# A minibinder for a DinB-like protein

## The starting design

The starting design is a helical minibinder of 67 residues, set against a DinB-like domain-containing protein from Bacillaceae.

Target sequence: MNQQKETVIENCHHTLEWIENLHNISEEKWRKPIAKGKWTVAEVVGHFIYWDQYFINRIPEIIDESTLTQVDIESVNQEASRESKTKSKEEIFERFHQVREELIQLLQSLDDDLWDQEFHTNNGQYTLYGDLKRLINHDQHHIKQLEHVIY

Starting binder sequence: SVEEKAKRLAKRLKEKGITIKEFAEGVGMSENTIDDMLVDDQQLNMLLYILDNYPPKDMKKAFKALQ

The binder meets the target mainly through helix 3 and its flanking loops. Binder D36 hydrogen-bonds to target H47, N77 and H142, while its neighbor D35 forms a salt bridge with target K38. On one side, binder M29, S30 and T33 gather around target E74, and N32 rests against target W39. On the other, binder V39 lies against target N137 and H138, D40 against target R134, and V2 against target H141.

All structures and changes in binding described here come from computation, and none has been checked by experiment. Every substitution is in the binder, and each mutant is made from and compared with the running best, initially the starting design.

## The aspartates of helix 3

D35→N + D36→N is predicted to diminish binding sharply. Asparagine keeps roughly the shape of aspartate but lacks its charge, so it cannot form the salt bridge with target K38, and it offers different hydrogen-bonding groups to target H47, N77 and H142. The mutant has no reliable modelled pose. Charge probably matters here, although the two positions are not tested separately.

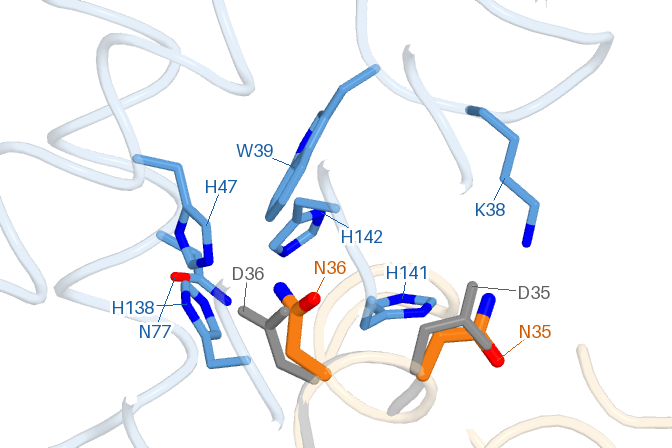
D35→N + D36→N laid onto the earlier pose near target K38, H47, N77 and H142, with old side chains in gray, new ones in orange and target residues in blue. Throughout, dashed lines are the polar contacts of just the one model drawn; a bond that most other predictions lack is treated as absent in the text.

## Positions outside the main contact patch

Q42→N + A65→I is predicted to leave binding about the same. Neither position, in helices 4 and 5 respectively, touches the target consistently before or after. Binder D35 trades its salt bridge with target K38 for hydrogen bonds to target H141 and Q145, with no apparent net benefit.

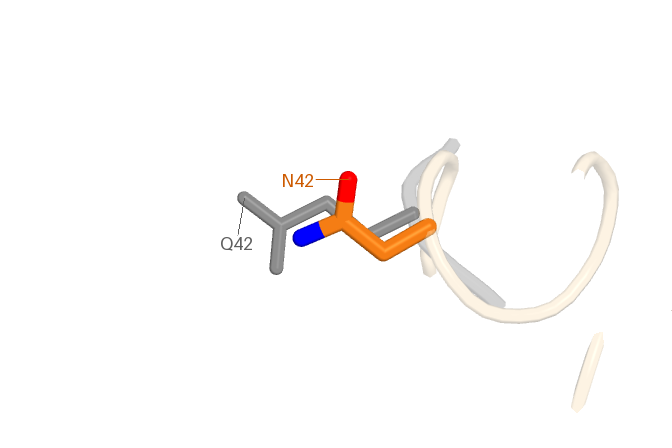
Q42→N, with no target residue near enough to be drawn.

P55→A + A65→I makes no appreciable difference to predicted binding. Alanine frees a loop backbone that proline constrained, and isoleucine adds bulk to helix 5, but neither the old nor the new residues engage the target steadily.

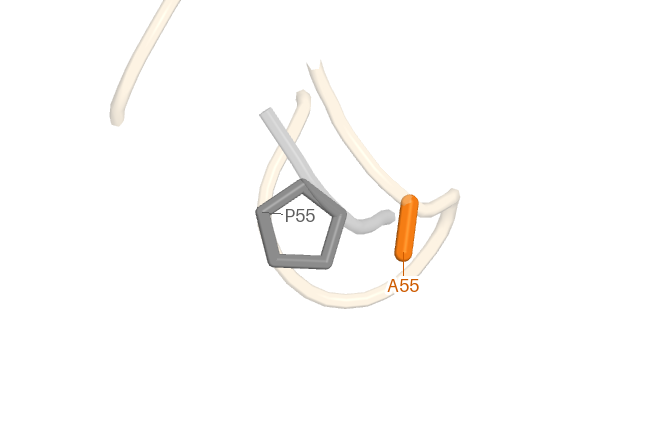
P55→A, with no target residue within drawing range.

For E31→S + A65→I, predicted binding is essentially unchanged. Although position 31 belongs to helix 3, neither glutamate nor serine holds a contact with the target here, and I65 again finds no partner.

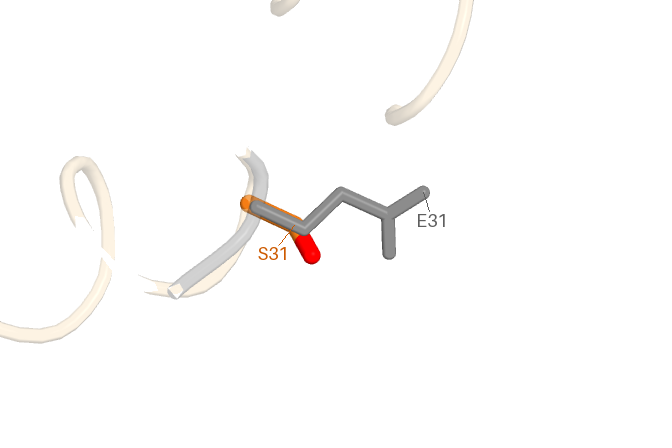
E31→S, shown without target residues because none is close enough.

Q42→N + I50→V is also predicted to be neutral. Each substitution shortens a helix 4 side chain that has no lasting contact with the target. As in the earlier mutant containing N42, binder D35 switches from target K38 to H141 and Q145. The starting design remains the running best.

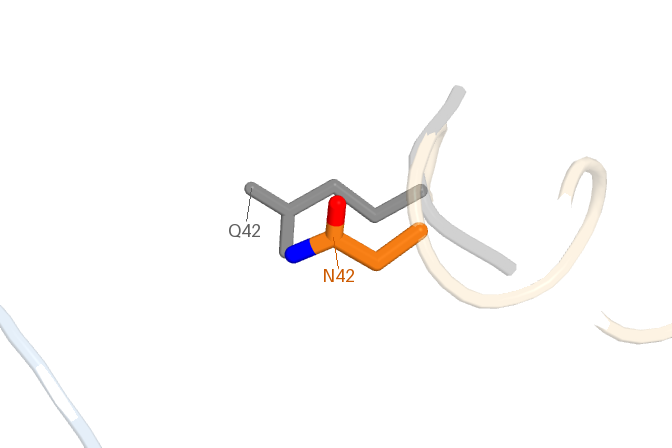
Q42→N in the mutant that also carries I50→V, with no target residue nearby to draw.

## The loops facing target residues 70 to 74

With Q43→N + Q67→R, predicted binding holds about steady. Position 43 in helix 4 stays clear of the target. At the binder's C-terminus, Q67 only grazed target Q70, whereas the longer arginine hydrogen-bonds to the backbone of target V71. An extra bond at an exposed end may be worth little, since water competes for the same groups.

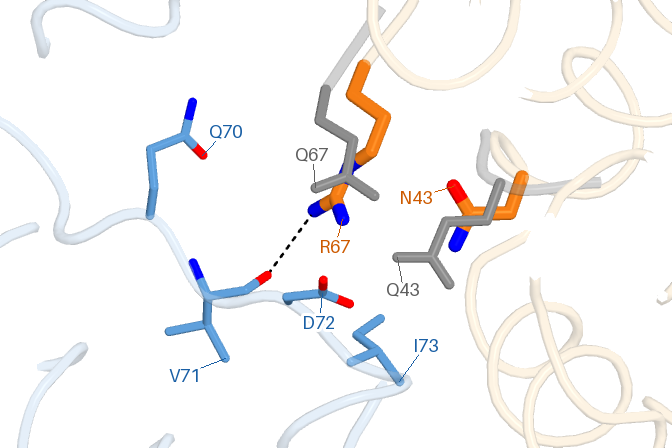
Q43→N + Q67→R, with target Q70, V71, D72 and I73.

M29→L + L51→P is predicted to boost binding greatly. In the loop before helix 3, methionine lay against target E74, which leucine only brushes. Position 51 in helix 4 makes no consistent target contact as either residue.

The gains appear elsewhere. Binder N32 adds a hydrogen bond to the backbone of target G37, and K64 forms a salt bridge with target D72. Meanwhile, binder T33 loses its packing against target I73 and E74, and D36 its bond to target N77. Proline tends to bend or break a helix, so the binder may have settled into a different fit, but neither substitution can be credited alone. This mutant becomes the running best, and both substitutions are carried forward.

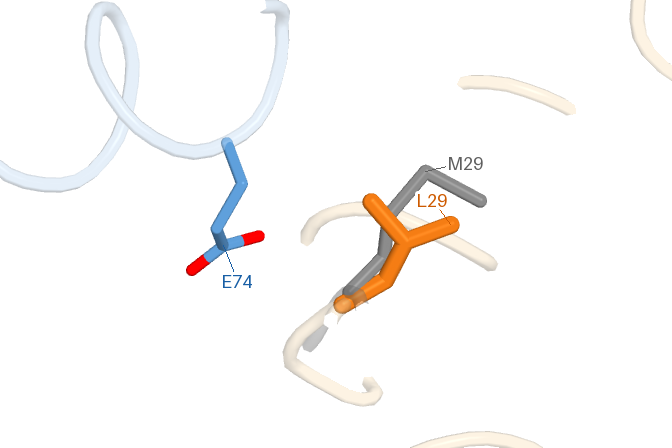
M29→L beside target E74.

## Helix 3 against the histidines and I73

D36→N + V39→H is predicted to diminish binding substantially. In the running best, binder D36 rests on target W39 and hydrogen-bonds to target H47, H138 and H142. Asparagine keeps all of these contacts. Binder V39 lay against target N137 and H141, while histidine packs against H141 and hydrogen-bonds to it.

The contacts alone therefore explain little, though binder N32 does lose a bond to the backbone of target W39. The histidine cluster may prefer a charged carboxylate to a neutral amide, or position 39 may have too little room for a ring.

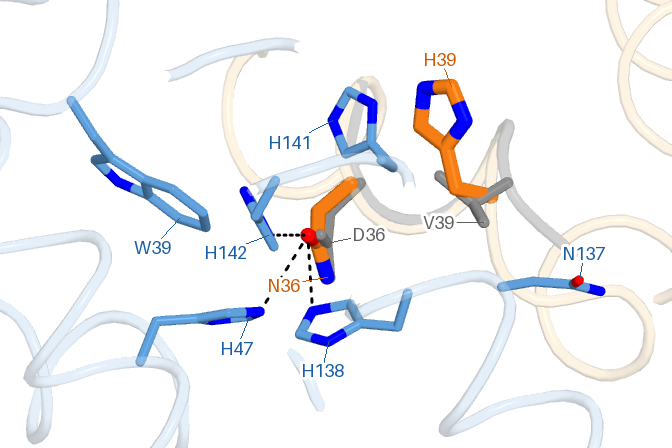
D36→N + V39→H among target W39, H47, N137, H138, H141 and H142.

A large drop in binding is predicted for M37→Q + Q67→V. Binder M37, in helix 3, packs against the hydrophobic target I73, which the polar glutamine scarcely reaches. Binder Q67 hydrogen-bonds to the backbone of that same isoleucine in the running best, but valine has no polar side-chain group and loses touch with the target. Both holds on I73 weaken together, and added contacts from binder V39 to target N137 and H138 apparently do not compensate.

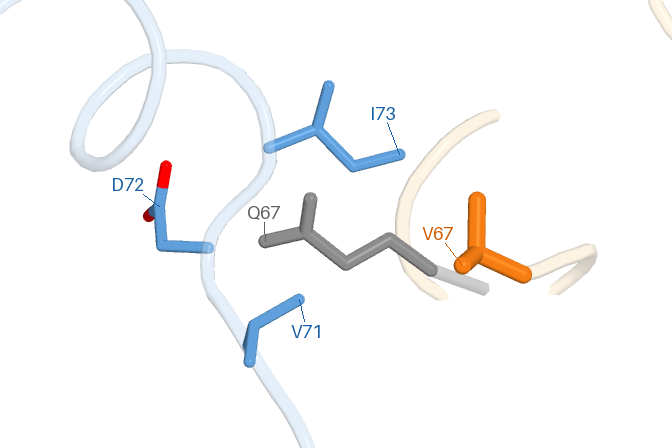
Q67→V near target V71, D72 and I73.

V2→I + M37→L is predicted to diminish binding. In helix 1, valine lay against target H141, whereas isoleucine merely skims target N137. Leucine at 37 preserves the packing against target I73. Binder V39 loses contact with target N137, while binder Q42 gains contacts with target D131 and R134, and Q43 with target I73. The reduced packing around N137 and H141 may account for the decline, showing that even conservative exchanges can carry a cost.

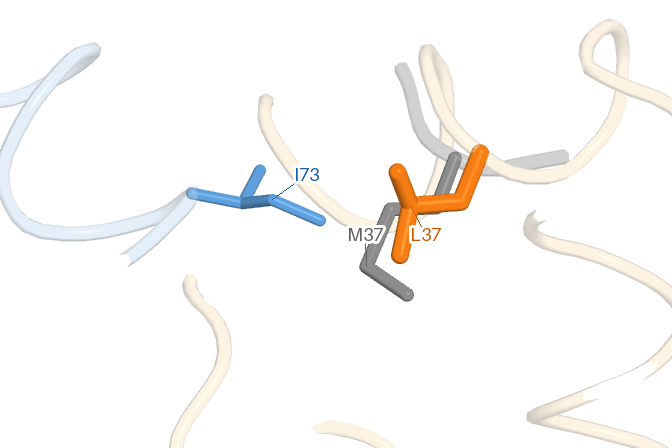
M37→L against target I73.

## Helix 3 and its neighbors near K38 and D72

D35→V + V39→I is predicted to diminish binding severely. Valine cannot replace the salt bridge from binder D35 to target K38, and isoleucine enlarges the side chain that fitted against target N137 and H141. No dependable pose emerges, so the new contacts are unknown. Loss of the charge is a plausible cause, with crowding at 39 another.

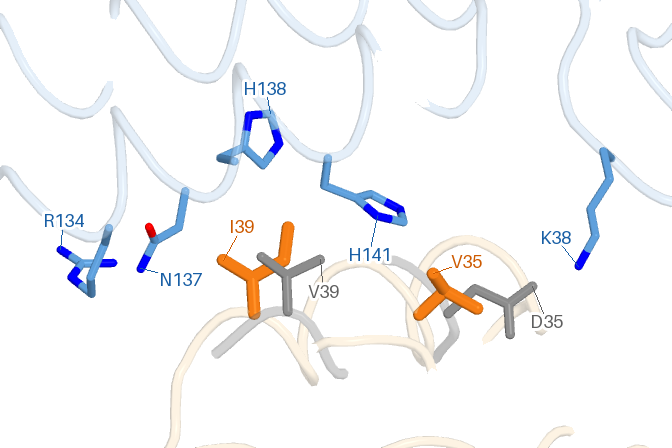
V39→I + D35→V, with target K38, R134, N137, H138 and H141.

Predicted binding also falls steeply with D35→P + K64→Q. This pair removes the charges behind the salt bridges to target K38 and D72. Proline also lacks the backbone NH used in helical hydrogen bonding and may distort helix 3. The mutant cannot be placed on the target with confidence.

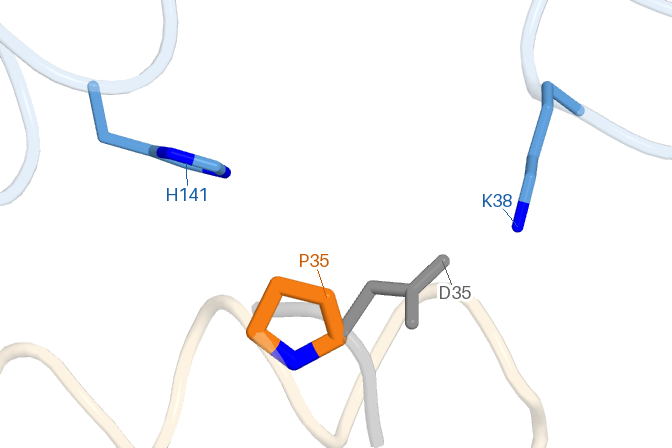
D35→P near target K38 and H141.

L29→Y + Q67→T is predicted to diminish binding markedly. Where leucine hardly met target E74, tyrosine packs against target I73 and E74 and hydrogen-bonds to D72. Yet binder K64 loses its salt bridge with that aspartate, and V39 its packing against target N137. The short threonine gives up the bond to the backbone of target I73 and only grazes Q70. Tyrosine's new contacts may come at the expense of more useful ones.

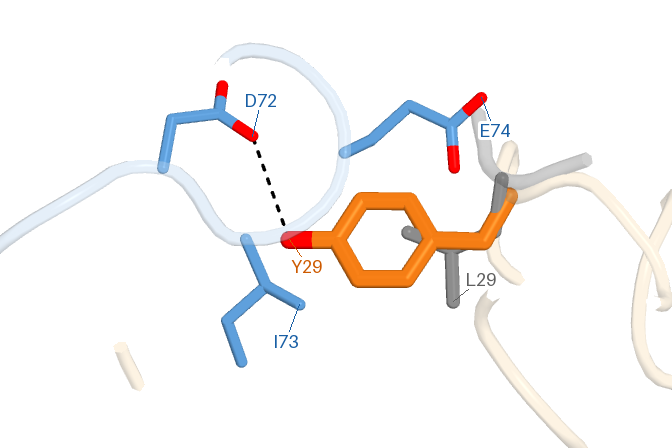
L29→Y beside target D72, I73 and E74.

L29→P + N32→P brings a large predicted loss of binding and leaves no trustworthy pose. Binder L29 had little contact to lose, but N32 lay against target K38 and W39 and hydrogen-bonded to the backbone of G37 and W39. Proline cannot reproduce the polar interactions of asparagine, and the paired prolines may also reshape the entry into helix 3.

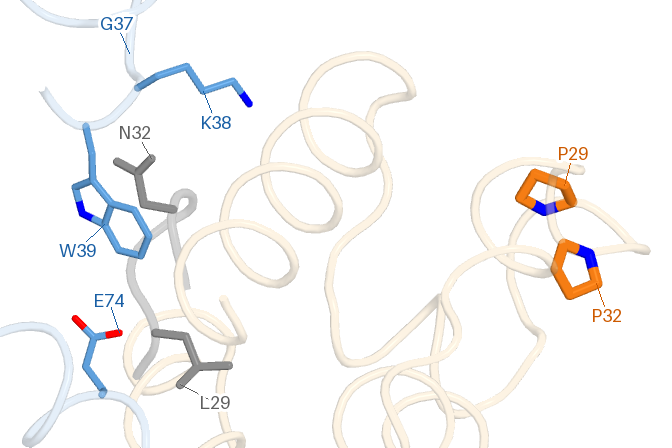
N32→P + L29→P laid onto the earlier pose, with target G37, K38, W39 and E74.

## The chain ends and the flanks of the site

V2→T + D36→P is predicted to diminish binding strongly, with no convincing pose. Threonine makes the side chain that touched target H141 more polar. Proline removes the carboxylate bonded to target H47, H138 and H142 and strains helix 3. The change at 36 seems the likelier cause, though it is not isolated.

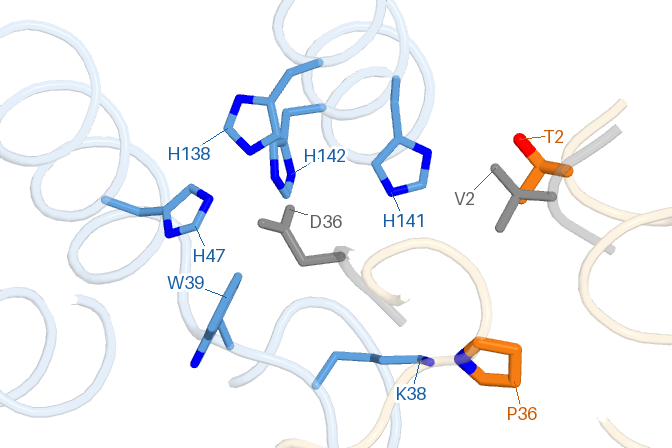
D36→P + V2→T laid onto the earlier pose, with target K38, W39, H47, H138, H141 and H142.

F63→L + Q67→R is predicted to diminish binding. In helix 5, phenylalanine lightly touched target I73, and leucine loses that contact. Arginine replaces the bond to the backbone of I73 with glancing contacts along target Q70, V71 and D72, and binder K64 loses its salt bridge. Binder Q42 gains contacts with target R58, D131 and R134, apparently too little to offset these losses. Arginine at 67 was tolerated in the starting design, perhaps because the bond to I73 was not yet there to lose.

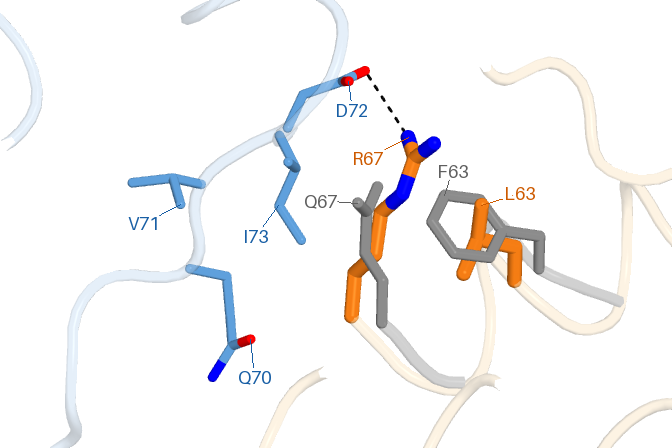
Q67→R + F63→L alongside target Q70, V71, D72 and I73.

F23→Y + E31→S is predicted to boost binding. Position 23 in helix 2 gains a hydroxyl but still has no regular target contact. Serine at 31 just reaches target G37, where glutamate had no steady partner. Binder Q42 hydrogen-bonds to target R58 and D131 and packs against R134, while V39 loses contact with target N137.

The contacts do not fully explain the gain: Q42 made the same ones in the preceding mutant, and E31→S was part of a neutral pair earlier. Here they coexist with the K64 salt bridge and the Q67 bond, which may matter. This mutant becomes the running best.

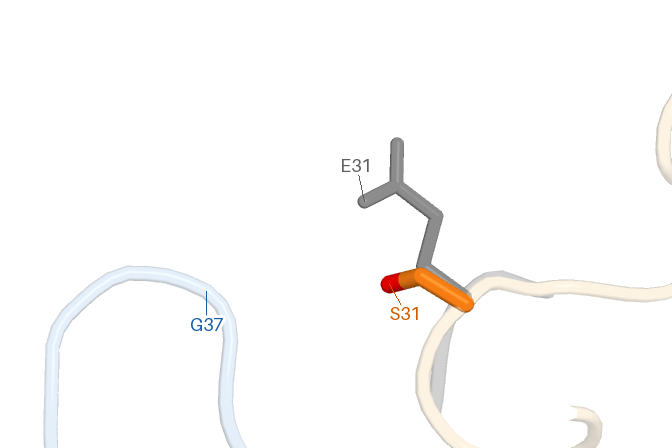
E31→S next to target G37.

## The resulting complex

The best design overall carries F23→Y + M29→L + E31→S + L51→P. It has a confidently modelled interface and is predicted to bind far better than the starting design. None of the substituted residues makes a substantial target contact, so their effect is probably indirect.

Final binder sequence: SVEEKAKRLAKRLKEKGITIKEYAEGVGLSSNTIDDMLVDDQQLNMLLYIPDNYPPKDMKKAFKALQ

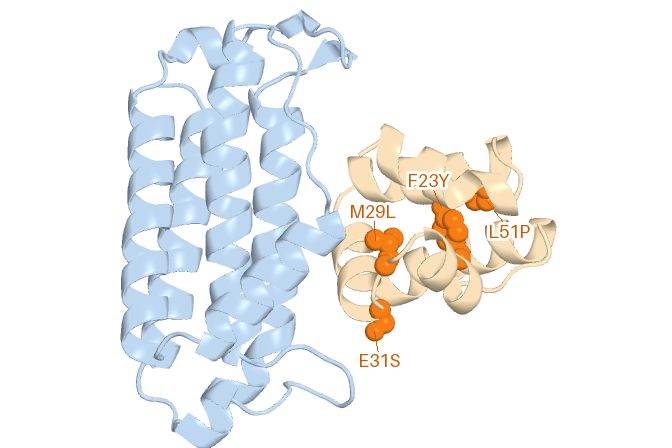
The final complex, with the target in pale blue, the binder in pale orange and side chains that differ from the start as orange spheres.

## What this target wants from a binder

The predictions favor an intact helix 3 with aspartate at binder position 36, facing target H47, H138 and H142, and at 35, facing target K38. Around these, they favor asparagine at 32 for the target's G37 to W39 loop, methionine at 37 against target I73, and a compact valine at 39 against target H141. The small hydroxyl residues S30 and T33 of the binder supply hydrogen bonds to target E74, with T33 also reaching N77.

At the edges, the favored design pairs binder K64 with target D72 and binder Q67 with the backbone of target I73. Binder D40 forms a salt bridge with target R134, and Q42 bonds to target R58 and D131.

The predictions disfavor uncharged replacements at 35 and 36, proline at the contact positions of helix 3, and changes that loosen the hold on target D72 and I73. Because all substitutions were tested in pairs, these preferences for single positions remain inferences.